# Side-chain changes in a minibinder against ribosomal protein bL21

The target is the bacterial large ribosomal subunit protein bL21.

Target sequence: MYAVIKSGGKQYRVSEGDFLKVEKLVGDKGDTVTFDEILMVSKEGAVKIGTPLVEGAKVIGEIMDQDRGPKVFIFKMKRRKGYRKKTGHRQDLTGLKIKEIVV

Starting binder sequence: GIPVEVILNREGEDEYTVGLQAGNEAMLITADSVFREKAKMSKSLLRAMIRALDREIAKAKSKKVRRAYRKAKRAVEKALAQ

Backbone model:
Amino acid sequence: MYAVIKSGGKQYRVSEGDFLKVEKLVGDKGDTVTFDEILMVSKEGAVKIGTPLVEGAKVIGEIMDQDRGPKVFIFKMKRRKGYRKKTGHRQDLTGLKIKEIVV
Amino acid sequence: GIPVEVILNREGEDEYTVGLQAGNEAMLITADSVFREKAKMSKSLLRAMIRALDREIAKAKSKKVRRAYRKAKRAVEKALAQ
């Protein structure tokens, strides 16, 4: 069984027990995160594509790793746009453990 | 031929996802990725998906929608070449 979730403008294939890095989420290590934007679910050989989302589906994850570096970018000078946003990509990720896929 | 449902979802201003479904066989083509069932799809199914996409491309009014369908078609063609 797996699901495709949408988070932070990206899409991820996930199964229960997976660890993955996603676009940064709000929260601290140990926090539970619920994803309700589910684009596709595959269970027991049956597949459902959302229109646009799979109704009644959600994915429960736990934050395992949270990089605090991005907070430093926030207090940079007002006119310094576009400078560090892209260069912080890997530091702007949240480590996530998938606990449960509810369908 | 094999009936293929084409599902177009708008994810944002200029962002679409394309779903292709025939029974329990499916592909989902997003802005960043291609998702499909583990099992290899038959060449006849993949060709049916391409034909369904060609029909949708011919009907589409939006350049952005046509671009999304063409991207999906390229993904299916890549799978067919395997």
């Amino acid at each position: 069984m797996y699901a495709v979730i949408k988070s932070g403008g990206k899409q991820y294939r996930v199964s229960e027990g997976d660890f993955l890095k996603v676009e940064k989420l709000v929260g601290d290590k140990g926090d539970t995160v619920t994803f309700d934007e589910i684009l596709m679910v595959s269970k027991e050989g049956a597949v459902k594509i959302g229109t646009p989302l799979v109704e009644g589906a959600k994915v429960i994850g736990e934050i395992m790793d949270q990089d605090r570096g991005p907070k430093v970018f926030i207090f940079k000078m007002k006119r310094r746009k576009g400078y560090r946003k892209k260069t912080g990509h890997r530091q702007d990720l949240t480590g996530l453990k998938i606990k449960e896929i509810v369908v | 031929g094999i009936p293929v449902e084409v599902i177009l979802n708008r994810e944002g201003e200029d962002e679409y996802t394309v779903g292709l479904q025939a029974g329990n066989e499916a592909m989902l083509i997003t802005a960043d990725s291609v998702f499909r069932e583990k099992a290899k799809m038959s060449k006849s199914l993949l060709r049916a998906m391409i034909r369904a996409l060609d029909r949708e491309i011919a009907k589409a009014k939006s350049k952005k929608v046509r671009r999304a369908y063409r991207k999906a078609k390229r993904a299916v063609e890549k799978a067919l070449a395997q």

Binding is judged from the interfaces of predicted structures, so structures and outcomes alike are computed rather than measured.

## The binder's loop near target Q11 and its first strand

The D32->Q mutant, modelled in complex with the target, is seemingly a stronger binder than the starting design. This binder loop residue only grazes target Q11, whether it is aspartate or glutamine. The mutation removes a negative charge and lengthens the side chain, but the contacts do not explain the gain. Q32 is carried forward in the running best.

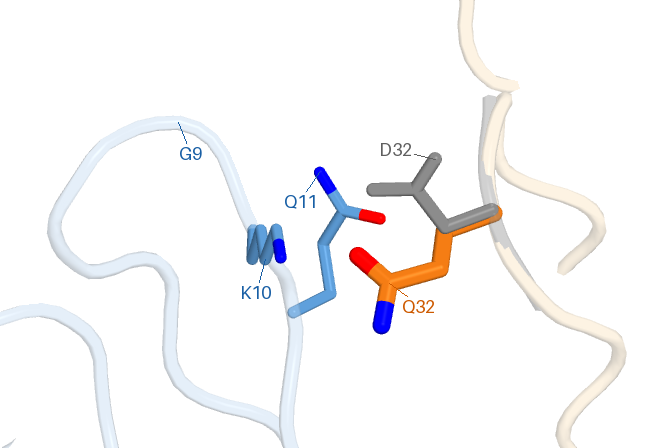
D32->Q near target G9, K10 and Q11, with the old side chain in gray, the new one in orange and target residues in blue. Throughout, dashed lines are the polar contacts of just the one model drawn; only those that persist from model to model count as bonds in the text.

The E11->M mutant is predicted to be affinity-enhancing. In the binder's first strand, E11 makes a salt bridge and a backbone hydrogen bond with target K6. Methionine instead rests against target P52, while binder E15 takes over the salt bridge to K6 and binder N9 gains contact with target T51. The benefit may come from adding nonpolar packing while the lysine still has a partner. M11 joins Q32 in the running best.

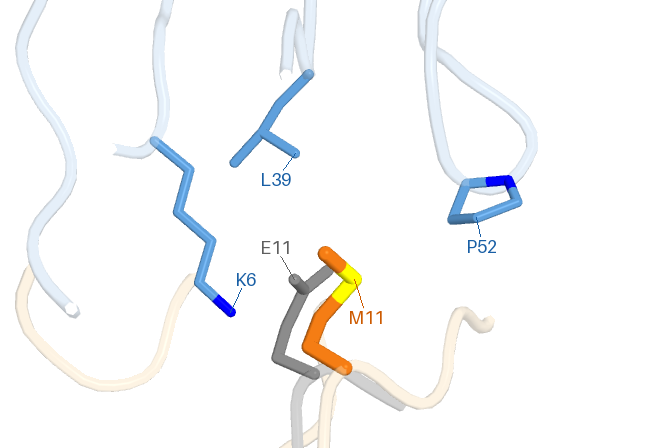
E11->M with target K6, L39 and P52.

The I7->N mutant's predicted affinity for the target decreases. Binder I7, also in the first strand, lies against target I49, whereas asparagine leaves that residue and only brushes target T51. A polar amide is probably a poor substitute for a branched hydrocarbon beside the target's isoleucine. I7 is retained.

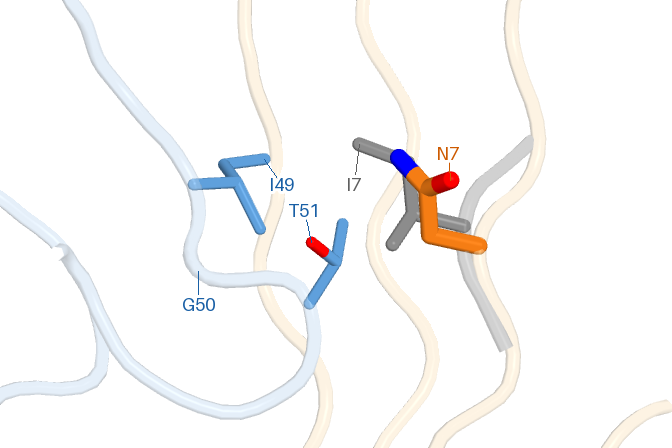
I7->N with target I49, G50 and T51.

## Contacts around target S42, R13 and V47

With E37->R on the binder, predicted binding is down relative to the running best. E37 sits in the loop after the fourth strand and hydrogen-bonds to target Y2 and S42. Arginine gives up these bonds and lies along target G45 and V47. A carboxylate readily accepts hydrogen bonds from tyrosine and serine hydroxyls, which arginine cannot do, and the new packing apparently fails to compensate. The mutation is not kept.

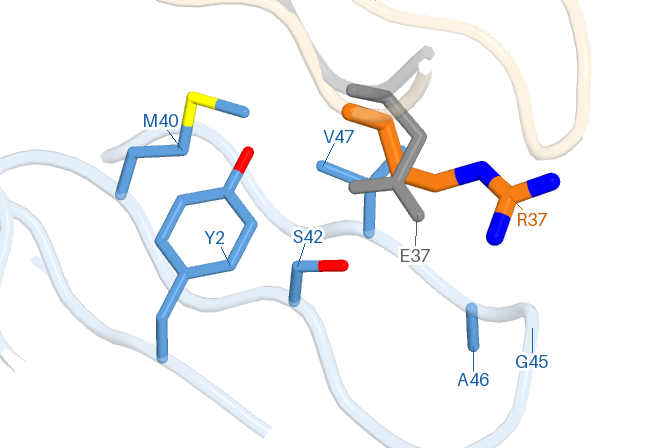
E37->R with target Y2, S42, G45 and V47 among the surrounding residues.

The computed effect of F35->I on binding is detrimental. From the binder's fourth strand, F35 covers target V4, Q11 and R13. Isoleucine keeps V4 and R13 but no longer reaches Q11. Binder E37 gains packing with target Y2, and binder K38 moves against target R13, bringing like charges together. Both the loss of the broad aromatic ring and this repulsion could contribute. F35 stays.

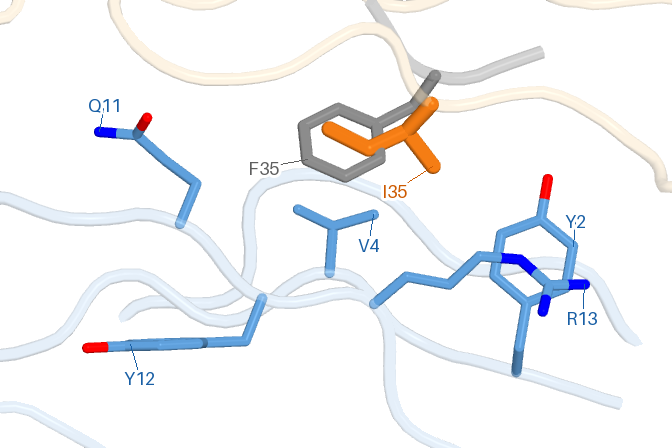
F35->I with target Y2, V4, Q11, Y12 and R13.

Modelled with the target, the A26->L mutant appears to be a much weaker binder. A26, in the binder's third strand, sits against target V47 and I49. Leucine keeps both and also touches target M40, so the result does not reflect lost partners. More likely, the two surfaces approach closely here and the extra bulk disturbs their fit. The running best keeps alanine.

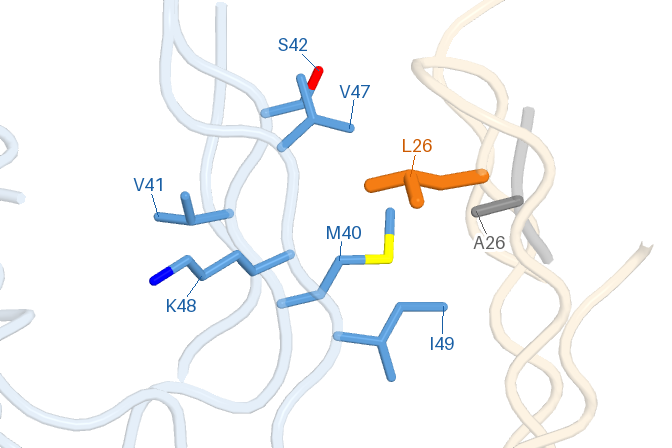
A26->L with nearby target residues, including M40, V47 and I49.

## The target's G45 to P52 stretch and its surroundings

The N9->E mutant is classed by prediction as strongly affinity-reducing. Binder N9, in the first strand, hydrogen-bonds to the backbone of target G50 and nestles against T51 and P52. Glutamate retains only the P52 contact, and the salt bridge between binder E15 and target K6 also disappears. The longer, charged side chain, which lacks the amide's hydrogen-bond donor, seems poorly matched to this target loop. N9 is retained.

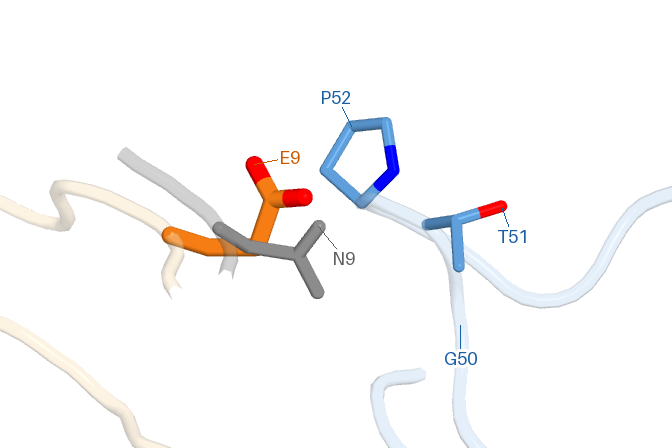
N9->E with target G50, T51 and P52.

The M27->A mutant's expected affinity for the target decreases sharply. M27, in the binder's third strand, has only a glancing contact with target I49, yet the alanine mutant cannot be placed on the target with confidence. The contacts do not account for so large an effect. Methionine might support the binder's own fold, though that is conjecture. M27 stays.

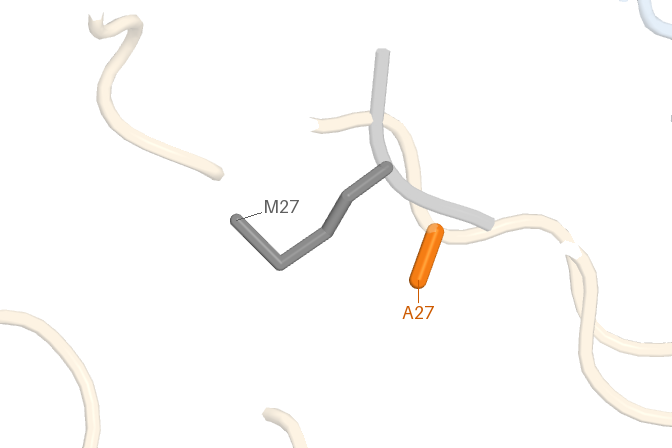
M27->A laid onto the earlier design's pose, with no target residue close enough to draw.

With Q21->K on the binder, predicted binding is about level with the running best. Q21, in the second strand, touches target V47 and hydrogen-bonds to its backbone. Lysine keeps the packing but loses the bond, while binder L28 gains contact with target V4. Either the hydrogen bond contributes little or the added contact offsets its loss. The mutation is not carried forward.

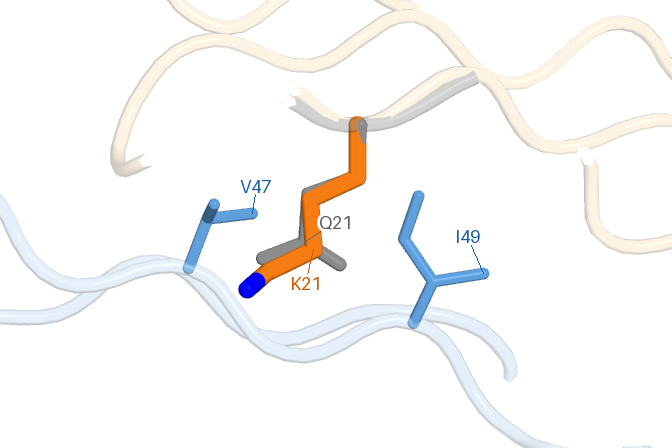
Q21->K with target V47 and I49.

The modelled effect of E37->W on binding is strongly detrimental. Tryptophan in this binder loop leans on target V47 and forfeits the hydrogen bonds to target Y2 and S42, although binder F35 gains contact with target Y12. As with arginine, a large side chain trades polar bonds for packing, which suggests that the target's hydroxyl groups are the partners that matter here. The running best is unchanged.

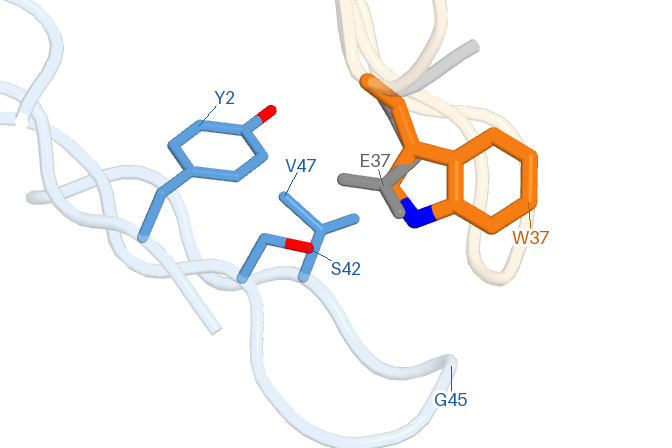
E37->W with target Y2, S42, G45 and V47.

The N24->F mutant, modelled with the target, is seemingly a far weaker binder. N24 lies in a binder loop, where it fits against target G45 and hydrogen-bonds to its backbone. With phenylalanine, no reliable bound arrangement emerges, so its contacts are unknown. Glycine leaves its backbone accessible to a small polar partner, and a bulky ring unable to replace the bond is plausibly a poor fit. N24 is kept.

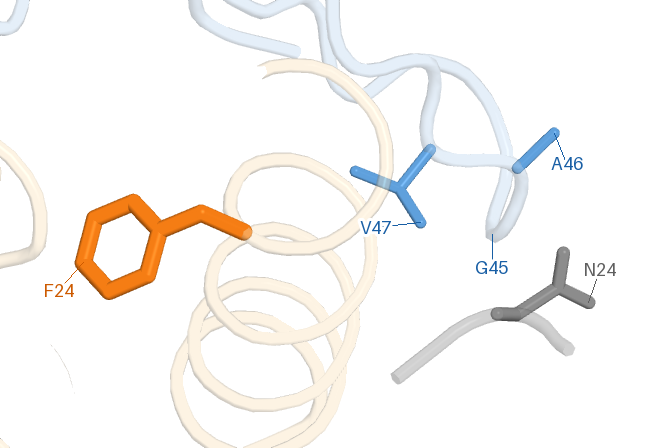
N24->F laid onto the earlier design's pose, beside target G45, A46 and V47.

The N9->T mutant is computed to be strongly affinity-reducing. Threonine at this first-strand position still touches target P52, but loses the hydrogen bond to the G50 backbone and the contact with T51. Because threonine is neutral, charge alone cannot explain the sensitivity of this position. Its short, branched side chain probably cannot put a polar group where asparagine does. N9 again stays.

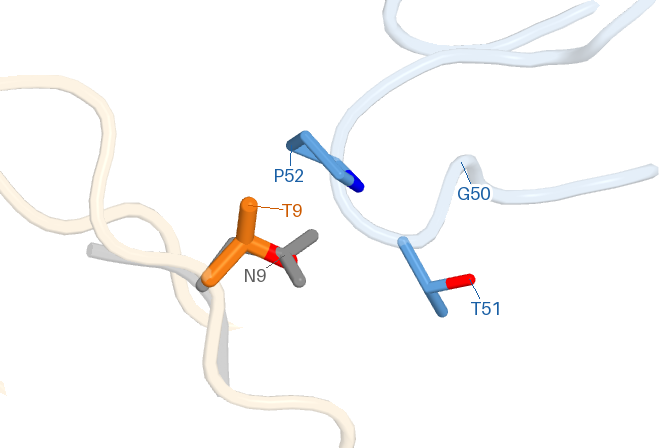
N9->T with target G50, T51 and P52.

## Contacts around target L39, M40 and I49

The L28->Y mutant's predicted affinity for the target falls. Binder L28, in the third strand, meets the nonpolar side chains of target L39 and M40. Tyrosine keeps these contacts and adds target I49, which binder Q21 now touches as well. The added contacts offer no direct explanation for the decline, but a rigid ring bearing a hydroxyl may suit this patch less well than leucine does. L28 is retained.

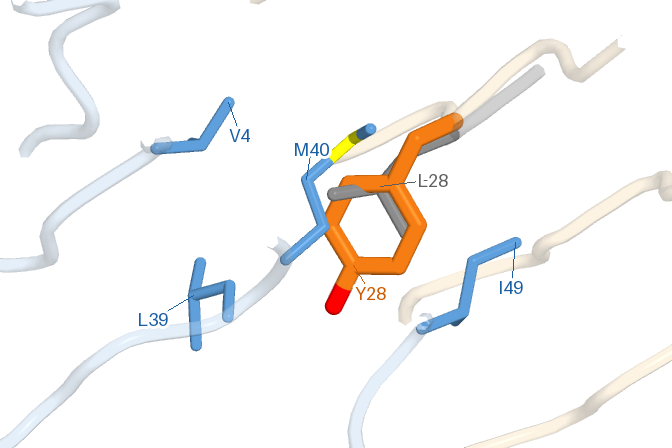
L28->Y with target V4, L39, M40 and I49.

With L28->K on the binder, predicted binding is far below that of the running best. Where leucine rests on target L39 and M40, the lysine mutant yields no trustworthy placement on the target. Burying a charged amine against nonpolar side chains is generally costly. Together with the tyrosine result, this suggests a preference for a medium-sized hydrophobic residue, and leucine stays.

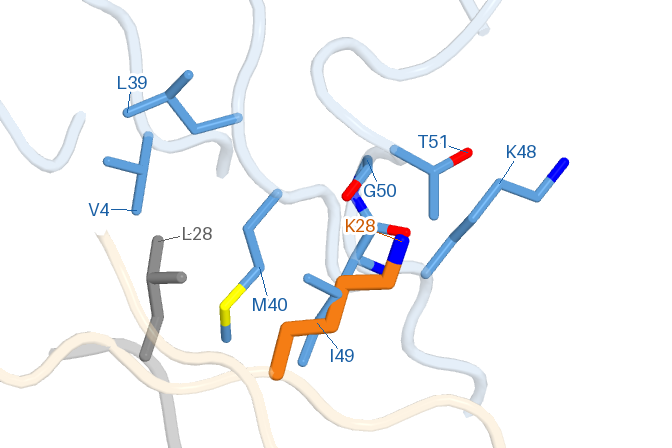
L28->K laid onto the earlier design's pose, near target residues including V4, L39, M40 and I49.

The expected effect of N9->M on binding is strongly detrimental. Methionine extends from the first strand to target L39, G50 and P52, but lacks asparagine's hydrogen bond to G50 and its contact with T51. Binder M11 gains packing with target K6 and binder L28 with target V4, while binder E15 loses its salt bridge to K6. Glutamate, threonine and methionine all give up the G50 bond and T51 contact, making these the likeliest common cause. N9 is kept.

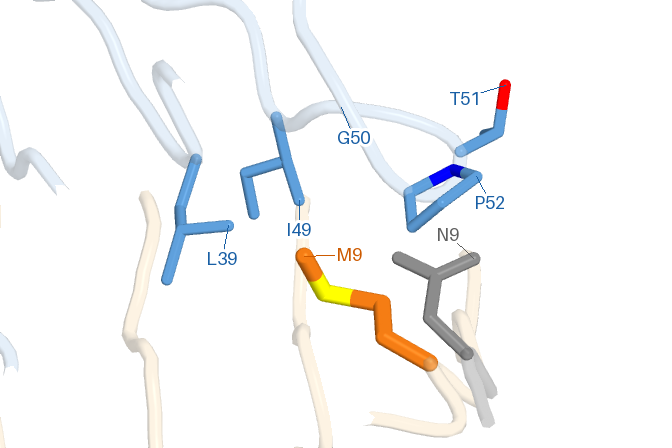
N9->M with target L39, I49, G50, T51 and P52.

In the modelled complex, the A26->T mutant seems to be a weaker binder. Like alanine, threonine at this third-strand position touches target V47 and I49. Elsewhere, binder Q21 gains contact with target I49 and binder Q32 gains a backbone hydrogen bond with target Q11, but binder L28 loses target L39. Both threonine and leucine are larger than alanine, so limited room at position 26 is a reasonable inference. A26 remains.

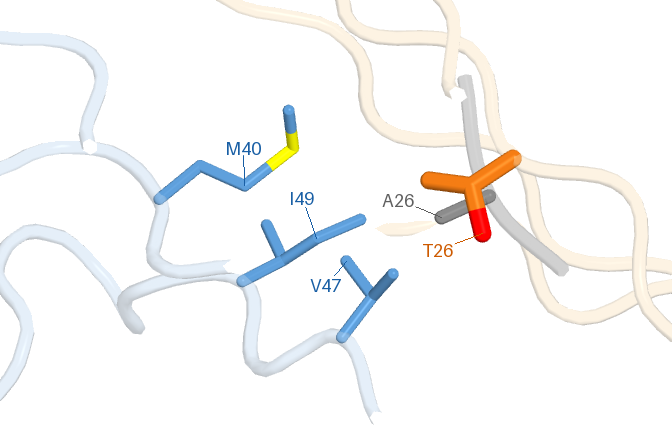
A26->T with target M40, V47 and I49.

## Contacts with target Y2, S42 and R13

The E37->D mutant is predicted to be affinity-enhancing. Aspartate preserves the binder loop's hydrogen bonds to target Y2 and S42 and also packs against Y2, while binder F35 gains contact with target Y12. That contact also appears with tryptophan at position 37, so it is unlikely to suffice alone. The shorter, less flexible acid may allow a snugger fit while keeping the hydrogen bonds. D37 enters the running best.

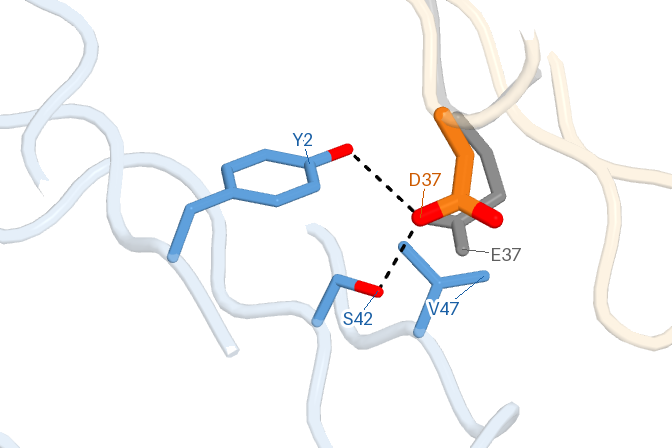
E37->D with target Y2, S42 and V47.

The R36->K mutant's predicted affinity for the target is roughly maintained. This residue in the binder's fourth strand makes a backbone hydrogen bond with target R13 both before and after the mutation, and binder D37 gains contact with target V47. A bond made through the backbone would be expected to tolerate one long, positive side chain replacing another. The running best keeps R36.

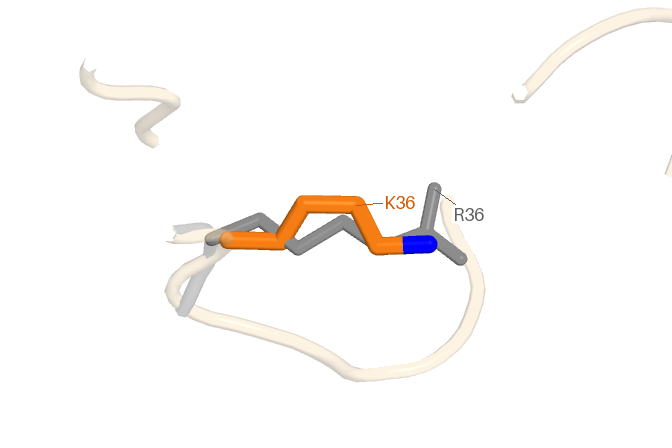
R36->K, with no target residue close enough to draw.

## The interface as a whole

The overall best design carries D32->Q, E11->M and E37->D. It is predicted to bind far better than the starting design, and its interface is modelled with confidence. In this complex, binder Q32 hydrogen-bonds to target Q11 and the backbone of G9 and rests against K10, contacts not evident when the mutation is first made.

Final binder sequence: GIPVEVILNRMGEDEYTVGLQAGNEAMLITAQSVFRDKAKMSKSLLRAMIRALDREIAKAKSKKVRRAYRKAKRAVEKALAQ

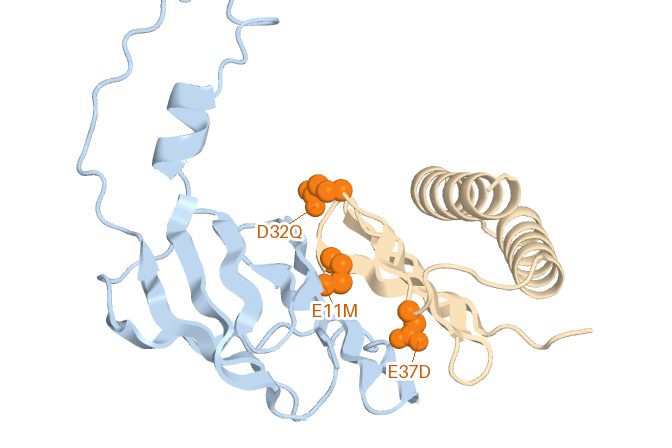
The whole final complex, with the target in pale blue, the binder in pale orange and side chains that differ from the start as orange spheres.

The predictions favor closely fitted hydrophobic side chains against the target's strands. These are binder I7 on target I49, a small A26 on target V47 and I49, an aliphatic L28 on target L39 and M40, and an aromatic F35 across target V4, Q11, Y12 and R13. Methionine is preferred to glutamate at binder position 11, where it meets target P52 while binder E15 pairs with target K6.

Around this packing, the predictions favor polar side chains of the appropriate length: asparagine at binder positions 9 and 24 for the backbones of target G50 and G45, glutamine at 32 near target Q11, and an acid at 37, preferably aspartate, for target Y2 and S42. Binder positions 21 and 36 tolerate lysine without a predicted gain.

The predictions disfavor added bulk at binder position 26, polar or charged replacements at 7 and 28, loss of the ring at 35, and trimming M27 despite its marginal contact. They also consistently disfavor giving up the hydrogen bonds at binder positions 9, 24 and 37, even where the replacement brings new packing.